How does a protein grip a surface that offers so many small side chains? This site is rich in serine, glycine and alanine, so a binder has to work with exposed backbone, modest hydrophobic patches and scattered charges. Our target is a tail assembly chaperone E/41/14-like protein from Rhizobiaceae, and our binder is a nanobody. Every structure and binding effect we will see comes from computation, with none measured in the laboratory.

Here is the target: MTTIKLSTPVEHSGVTYSEISFDDPTVGDLAAADLVKGETHQMLAVLSSMSGVPIPALKKIKAKEFAKFSKAIDLGNEPEPTTGE

And here is the starting nanobody: QVQLQESGGGLVEAGGSLRLSCLGSGLTSSIIYLGWFRQAPGKEREFVASIKLISGSTNYADSVKGRFTISRDNAKNTVYLQMSSLKPEDTAVYYCAGGNLFDIDVWGQGTQVTVSS

Co-folded model of the target and the binder:
């Protein structure tokens, strides 16, 4: 279980999210990407499936903060980072 | 027509336990999780816990991890929130809700939980 705190909470449907919590993605979570088009929306769909937070709420996260989630969506626990950075 | 009905709320002393139930009816394939949210007086509604209906995967807010457990029975349409080690700050109206990737589509009417010190 991973929890990422939001420095700027987001609101959707009367719910305020100050954190996003999730476990490692399942294959079912990854398959959520097939429900949407576009790389960014596909990431949001996977994160939504992992966390239970709807995509409209996730879209309100500041872009600077969203980078924290991209490793989690990329299966989080890759054996080693690439050296090409 | 999707409907959610909560039960099990009440008054409990600090350190006590309480089990909430959420009975779902008419759940469609567009509902992929059921969850619990809460709203204390003067505060915004916040996420507590959720469970995916097919996989059974769960998520919890940090404030309740280790104290609350969300589960479902074999009927698939009933979800429970087992609350333990209750604190006065857990006092709130607890709502059952169901949703998908795109929205929270359905809400129950809420059940009051009051934790006295």

We number each chain sequentially, without an antibody numbering scheme. At the outset, the nanobody's framework lies against the target's strands, while its binding loops, CDR1, CDR2 and CDR3, mostly gather around the target's stretch from Ser48 to Ile55. Each round makes a replacement in the current lead, beginning with this design.

## Round 1: N59W

The N59W variant is predicted to perform on par with the current lead. In CDR2, Asn59 hydrogen-bonds to the backbone of the target's Met50 and rests against Ser51. Tryptophan keeps that bond and spreads over Ser21, Met50, Ser51 and Gly52. But the nanobody's Tyr60, Asp62 and Lys65 lose contacts, which may cancel the gain. We keep asparagine.

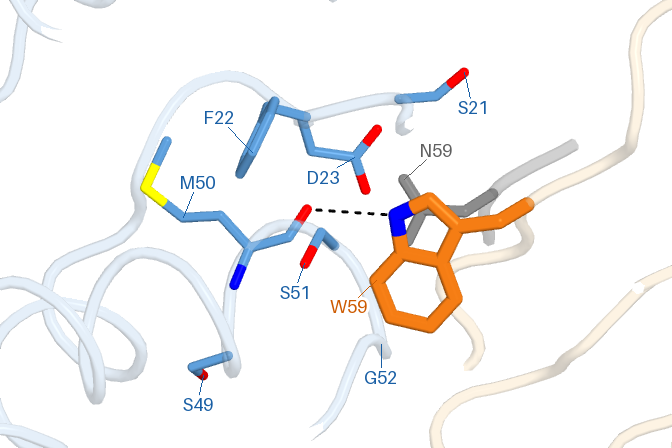
N59W near the target's Ser21, Met50, Ser51 and Gly52, with the old side chain gray, the new one orange and target residues blue. Here and below, any dashes link polar atoms that lie close in one sampled model; the discussion ignores those that don't recur across predictions.

## Round 2: L101Y

For L101Y, predicted affinity falls steeply. Leu101 in CDR3 nestles against the target's Ser48 and Ser49, and its backbone hydrogen-bonds to Ser48 and Ile55. Tyrosine reaches farther, to Ala32 and Leu35, but loses the Ser48 bond. A long, polar-tipped ring probably fits poorly among these helical residues, so leucine stays.

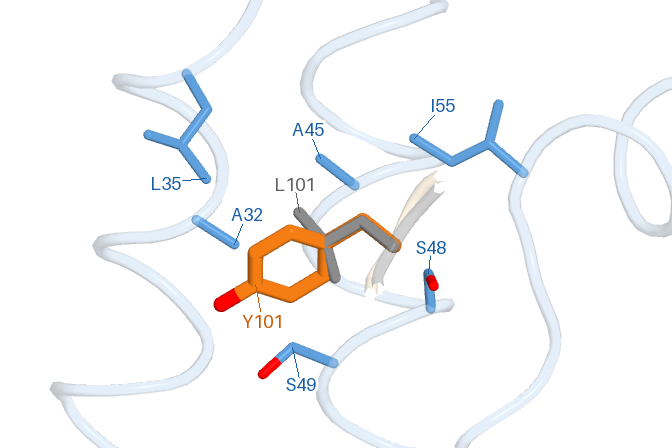
L101Y among the target's Ala32, Leu35, Ser48, Ser49 and Ile55.

## Round 3: N59D

Engineered into the current lead, N59D loosens modelled binding. Aspartate still touches the target's Ser51, but the hydrogen bond to the Met50 backbone disappears. Asparagine and tryptophan can both donate a hydrogen bond to a carbonyl, and a carboxylate cannot, which may explain the drop. We set it aside.

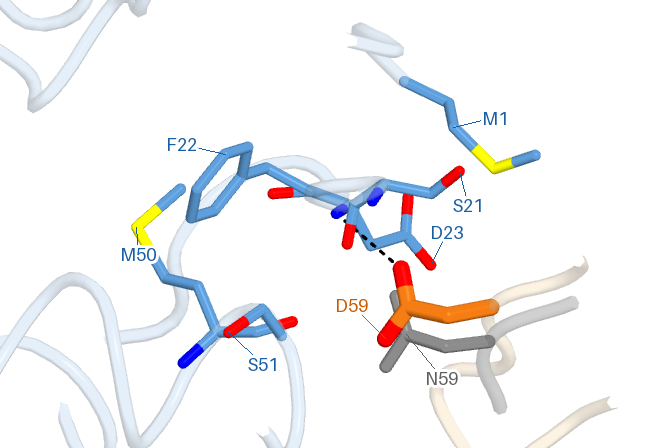
N59D beside the target's Ser21, Met50 and Ser51.

## Round 4: K52R

K52R reduces predicted affinity. Lys52 in CDR2 forms a salt bridge with the target's Asp29 and a hydrogen bond to the Ser49 backbone. Arginine keeps the charge yet loses both, only grazing the stretch from Ser49 to Gly52. The spot seems to suit lysine's compact charged tip, which we retain.

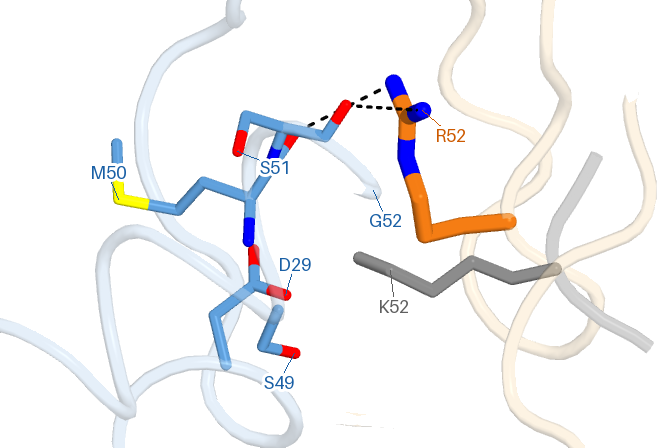
K52R with the target's Asp29 and Ser49 through Gly52.

## Round 5: G99W

G99W is predicted to outperform the current lead. Gly99 in CDR3 has no lasting contact with the target. Tryptophan hydrogen-bonds to the backbone of the target's Gly52 and leans on Pro54, a natural partner for an aromatic ring. The nanobody's Tyr33 now bonds to the Ser48 and Ser49 backbone, although its Asn59 and Tyr60 give up hydrogen bonds. Filling unused space probably outweighs those losses, and this variant becomes the current lead.

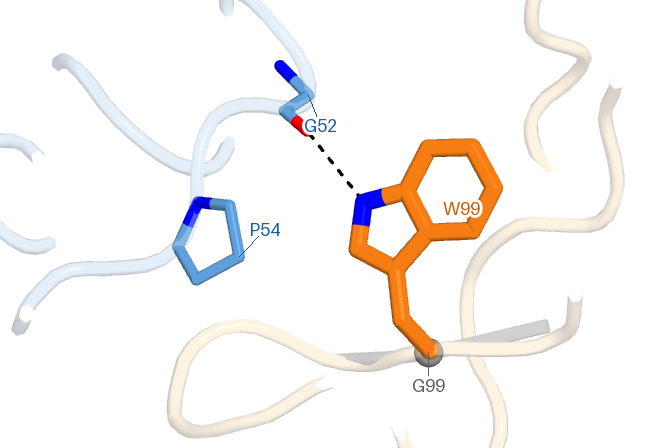
G99W next to the target's Gly52 and Pro54.

## Round 6: Y33S

With Y33S, predicted affinity falls sharply. Tyr33 in CDR1 covers the target's Gly52 and hydrogen-bonds to the backbone of Ser48 and Ser49. With serine, the complex has no reliably modelled arrangement, so we cannot read new contacts. Presumably the short side chain cannot stand in for a broad ring. Tyrosine stays.

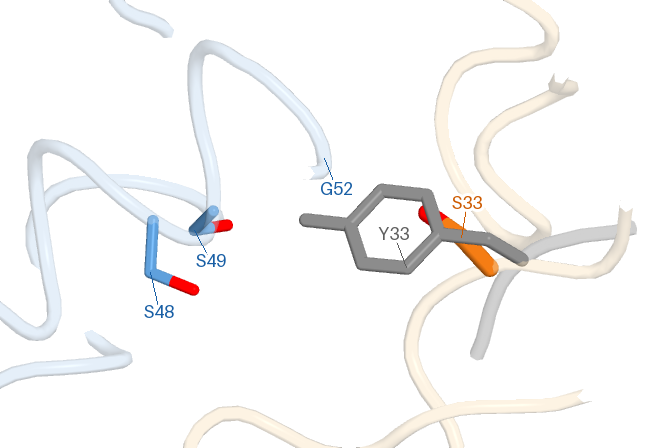
Y33S with the target's Ser48, Ser49 and Gly52.

## Round 7: N100Q

Introducing N100Q greatly loosens modelled binding. Asn100 in CDR3 merely brushes the target's Pro54, as does glutamine, and the small changes elsewhere do not explain such a loss. Perhaps asparagine helps shape its own loop. We leave it in place.

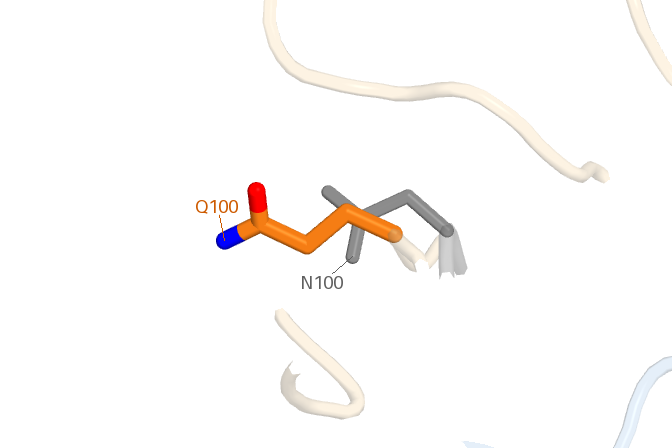
N100Q, with no target residue close enough to be drawn.

## Round 8: D103Q

D103Q is roughly neutral for predicted affinity. Asp103 in CDR3 hydrogen-bonds to the target's His12 and Ser13, whereas glutamine only skims His12 and Pro54. Those bonds apparently add little, perhaps because water serves these polar groups about as well. The current lead is unchanged.

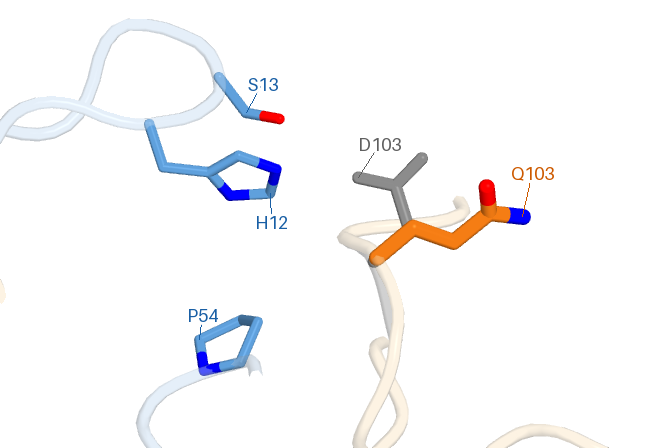
D103Q near the target's His12, Ser13 and Pro54.

## Round 9: D103V

D103V is predicted to perform worse than the current lead. Valine loses the bonds to the target's His12 and Ser13 and scarcely reaches Pro54. Glutamine lost them too without a penalty, so the likelier trouble is valine's nonpolar, branched side chain. We keep aspartate.

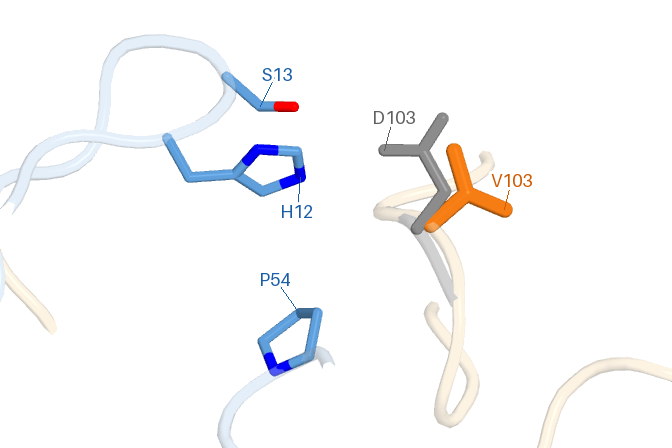
D103V with the target's His12, Ser13 and Pro54.

## Round 10: D103S

For D103S, predicted affinity stays about level. Serine trades aspartate's hydrogen bonds for glancing contact with the target's His12 and Pro54. The nanobody's Asn59 and Lys65 lose the same contacts as with valine, suggesting that polarity at 103 makes the difference. With no gain, aspartate remains.

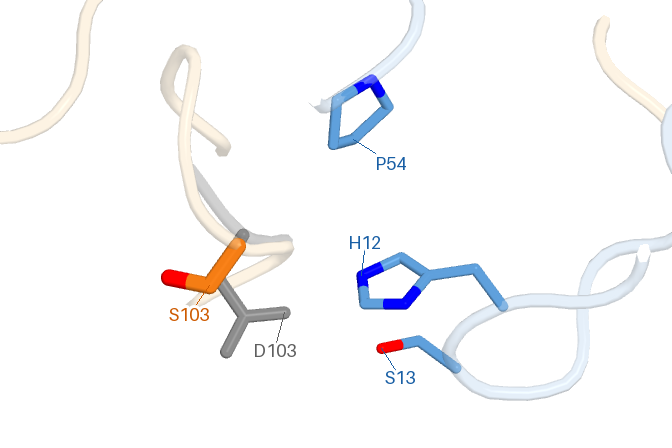
D103S alongside the target's His12, Ser13 and Pro54.

## Round 11: F102I

Placed in the current lead, F102I severely loosens modelled binding. Phe102 in CDR3 lies against the target's hydrophobic Val36 and Ile55. Isoleucine loses Val36 and only grazes Ile55 and its surroundings. Being hydrophobic is apparently insufficient without the ring's reach and shape, so we reject it.

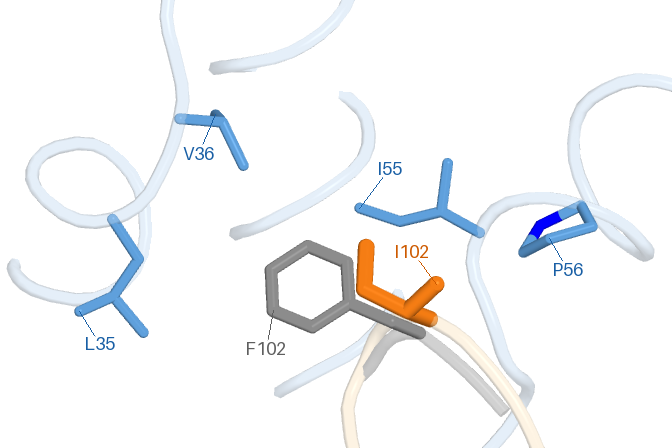
F102I near the target's Leu35, Val36, Ile55 and Pro56.

## Round 12: Y33W

Y33W enhances predicted affinity. Tryptophan gives up tyrosine's hydrogen bonds to the target's backbone and instead lies across Ser48, Ser49 and Gly52. Such small residues let a flat ring come close. Together with the serine result, this suggests that coverage matters more here than a hydroxyl. The current lead now carries Y33W+G99W.

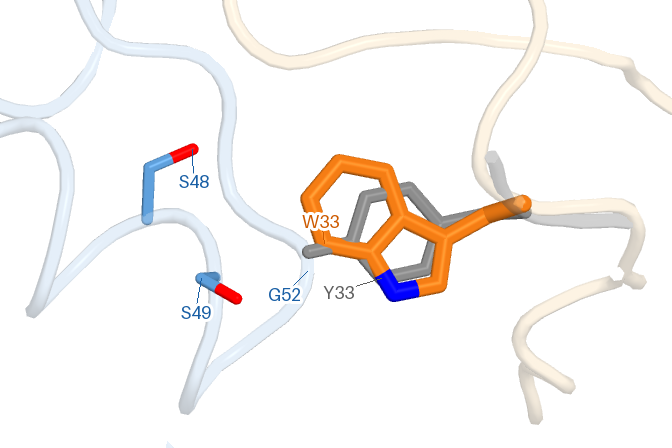
Y33W against the target's Ser48, Ser49 and Gly52.

## Round 13: N100K

N100K is predicted to perform far worse than the current lead. Asparagine hardly meets the target's Pro54, yet with lysine no dependable binding geometry emerges. Again the contacts offer no explanation. Since neutral glutamine also fared badly, loop shape is a more plausible cause than charge alone. Asparagine stays.

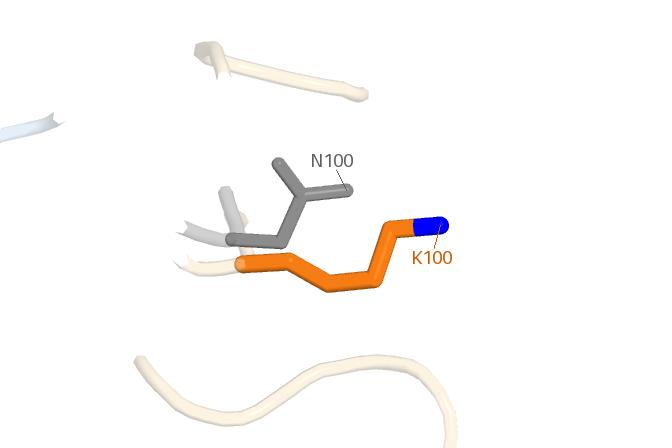
N100K, where no target residue lies near enough to be shown.

## Round 14: F102Y

For F102Y, predicted affinity falls. Tyrosine holds on to the target's Ile55 and gains a hydrogen bond from its own backbone to His12, but loses Val36. The added hydroxyl may be unwelcome at this hydrophobic patch, so we keep phenylalanine.

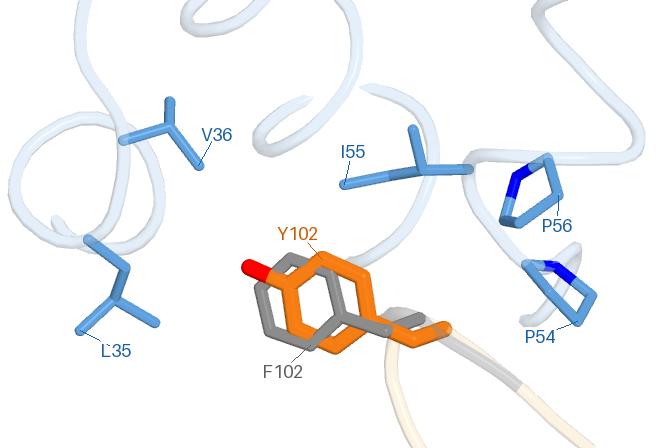
F102Y with the target's Leu35, Val36 and Ile55.

## Round 15: F102A

Built into the current lead, F102A loosens modelled binding. Alanine leaves the target's Val36 and Ile55, making only faint contact with His12, Pro54 and Pro56. Isoleucine, tyrosine and alanine all lose Val36, which suggests that spanning this patch matters, though the contacts do not explain isoleucine's steeper fall. Phenylalanine remains.

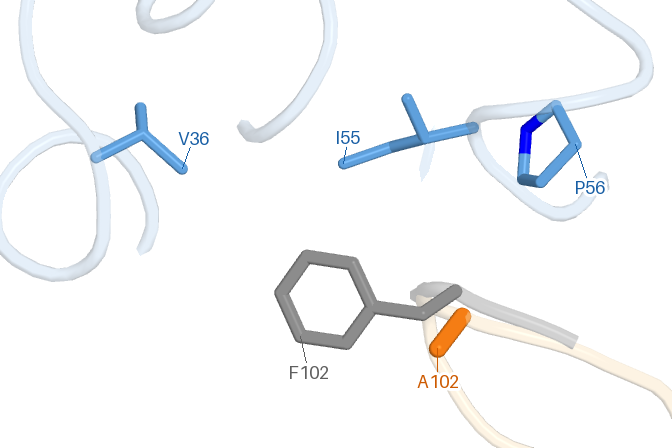
F102A near the target's Val36, Ile55 and Pro56.

## Round 16: D103E

D103E makes little difference to predicted affinity. Glutamate keeps the charge but loses the hydrogen bonds to the target's His12 and Ser13, just brushing His12 and Pro54. Like glutamine and serine, it fits the idea that this position accepts varied polar residues. We stay with aspartate.

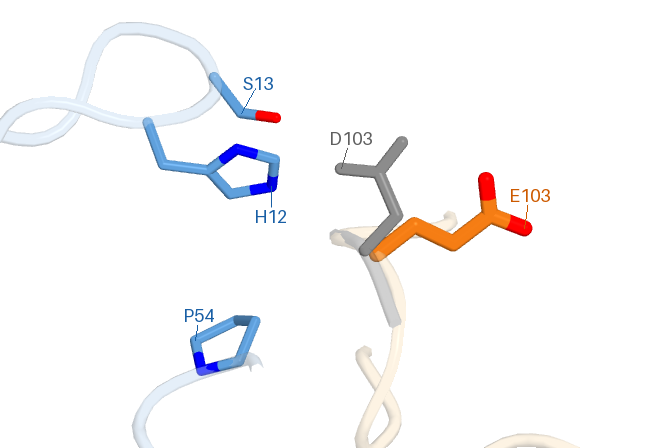
D103E beside the target's His12, Ser13 and Pro54.

## Round 17: K52L

K52L is predicted to fall far short of the current lead. Lysine's salt bridge to the target's Asp29 and its hydrogen bonds to Ser49 vanish, and leucine makes no persistent contact in return. With the arginine result, this points to a need for both positive charge and precise placement. Lysine stays.

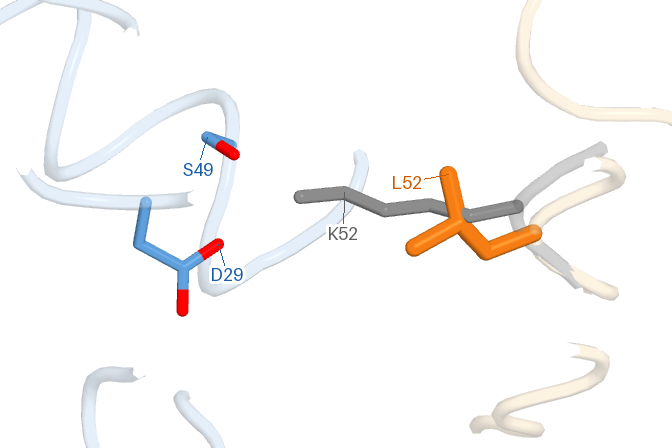
K52L with the target's Asp29 and Ser49.

## Round 18: N59W

For N59W in this background, predicted affinity rises. Asn59 now hydrogen-bonds to the backbone of the target's Ser21 and Ser51. Tryptophan bonds to the backbone of Ser21 and Met50, and also covers those residues, Asp23 and Ser51. Unlike in round 1, no contacts are lost elsewhere. Y33W+G99W may have settled the nanobody into a position that accommodates the ring, though we cannot credit either alone. This variant becomes the current lead.

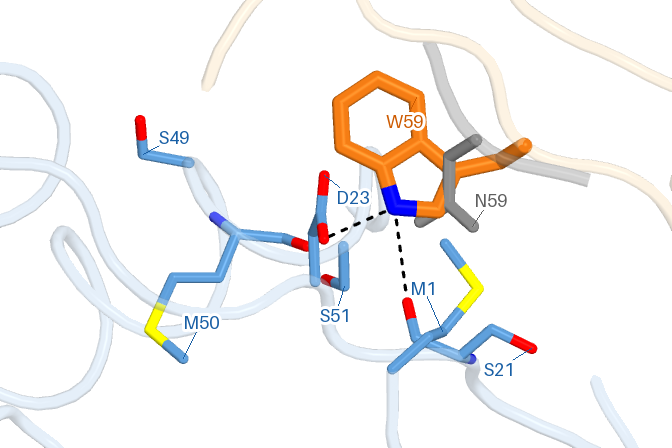
N59W among the target's Ser21, Asp23, Met50 and Ser51.

## Round 19: L101I

Introduced into the current lead, L101I preserves modelled binding. Isoleucine keeps the backbone hydrogen bond to the target's Ile55 and the contact with Ser48. It gives up Ser49 while meeting Leu35, Ala45 and Ile55, and the nanobody's Phe102 slips off Ile55. The exchange seems even, so leucine stays. An aliphatic residue of this size apparently fits where tyrosine does not.

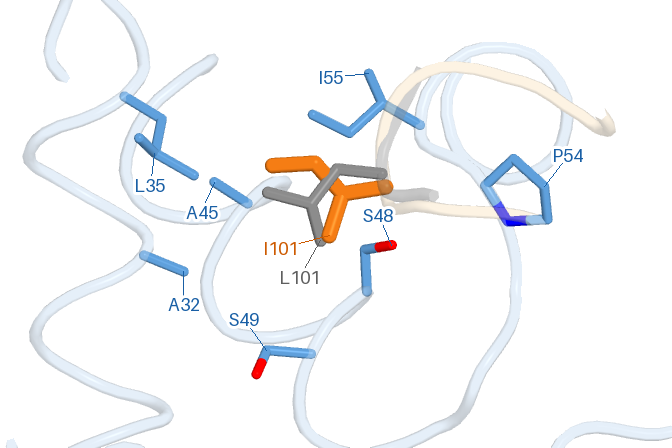
L101I among the target's Leu35, Ala45, Ser48, Ser49 and Ile55.

## What this target asks for

Our best design carries Y33W+N59W+G99W. It is predicted to bind far better than the starting nanobody, with a confidently modelled interface.

Here is its sequence: QVQLQESGGGLVEAGGSLRLSCLGSGLTSSIIWLGWFRQAPGKEREFVASIKLISGSTWYADSVKGRFTISRDNAKNTVYLQMSSLKPEDTAVYYCAGWNLFDIDVWGQGTQVTVSS

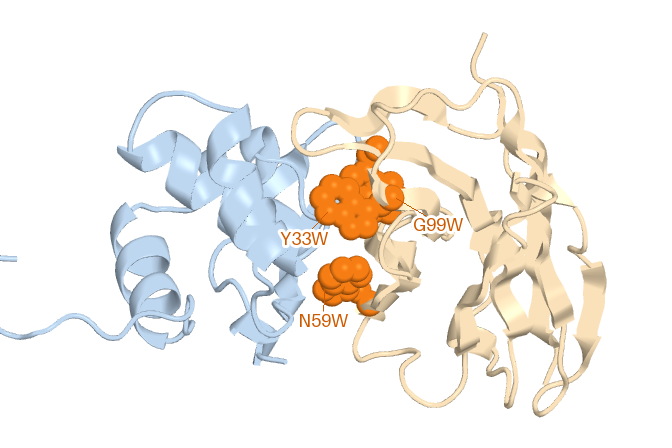
The whole final complex, with the target pale blue, the nanobody pale orange and the side chains that differ from the start as orange spheres.

The predictions favor broad rings against this target's small residues and exposed backbone. The nanobody's Trp33 covers the target's Ser48, Ser49 and Gly52, and its Trp99 meets Gly52 and Pro54. Its Trp59 bridges the target's Ser21 and Met50, but helps only with the other tryptophans in place.

Around these, the predictions favor lysine at binder position 52 for the target's Asp29, leucine or isoleucine at 101, and phenylalanine at 102 for the target's Val36 and Ile55. Binder position 100 does best as asparagine despite its scant contact, while 103 accepts several polar residues. The framework's Phe37, Glu44, Arg45, Asp62 and Trp107 meet the target's strands, but we have not tested their contribution.

The predictions argue against shrinking position 33 to serine, putting aspartate at 59, lengthening 100, placing tyrosine at 101 or using valine at 103. They also warn against trusting conservative replacements at 52 and 102, where even arginine for lysine and tyrosine for phenylalanine are expected to weaken binding.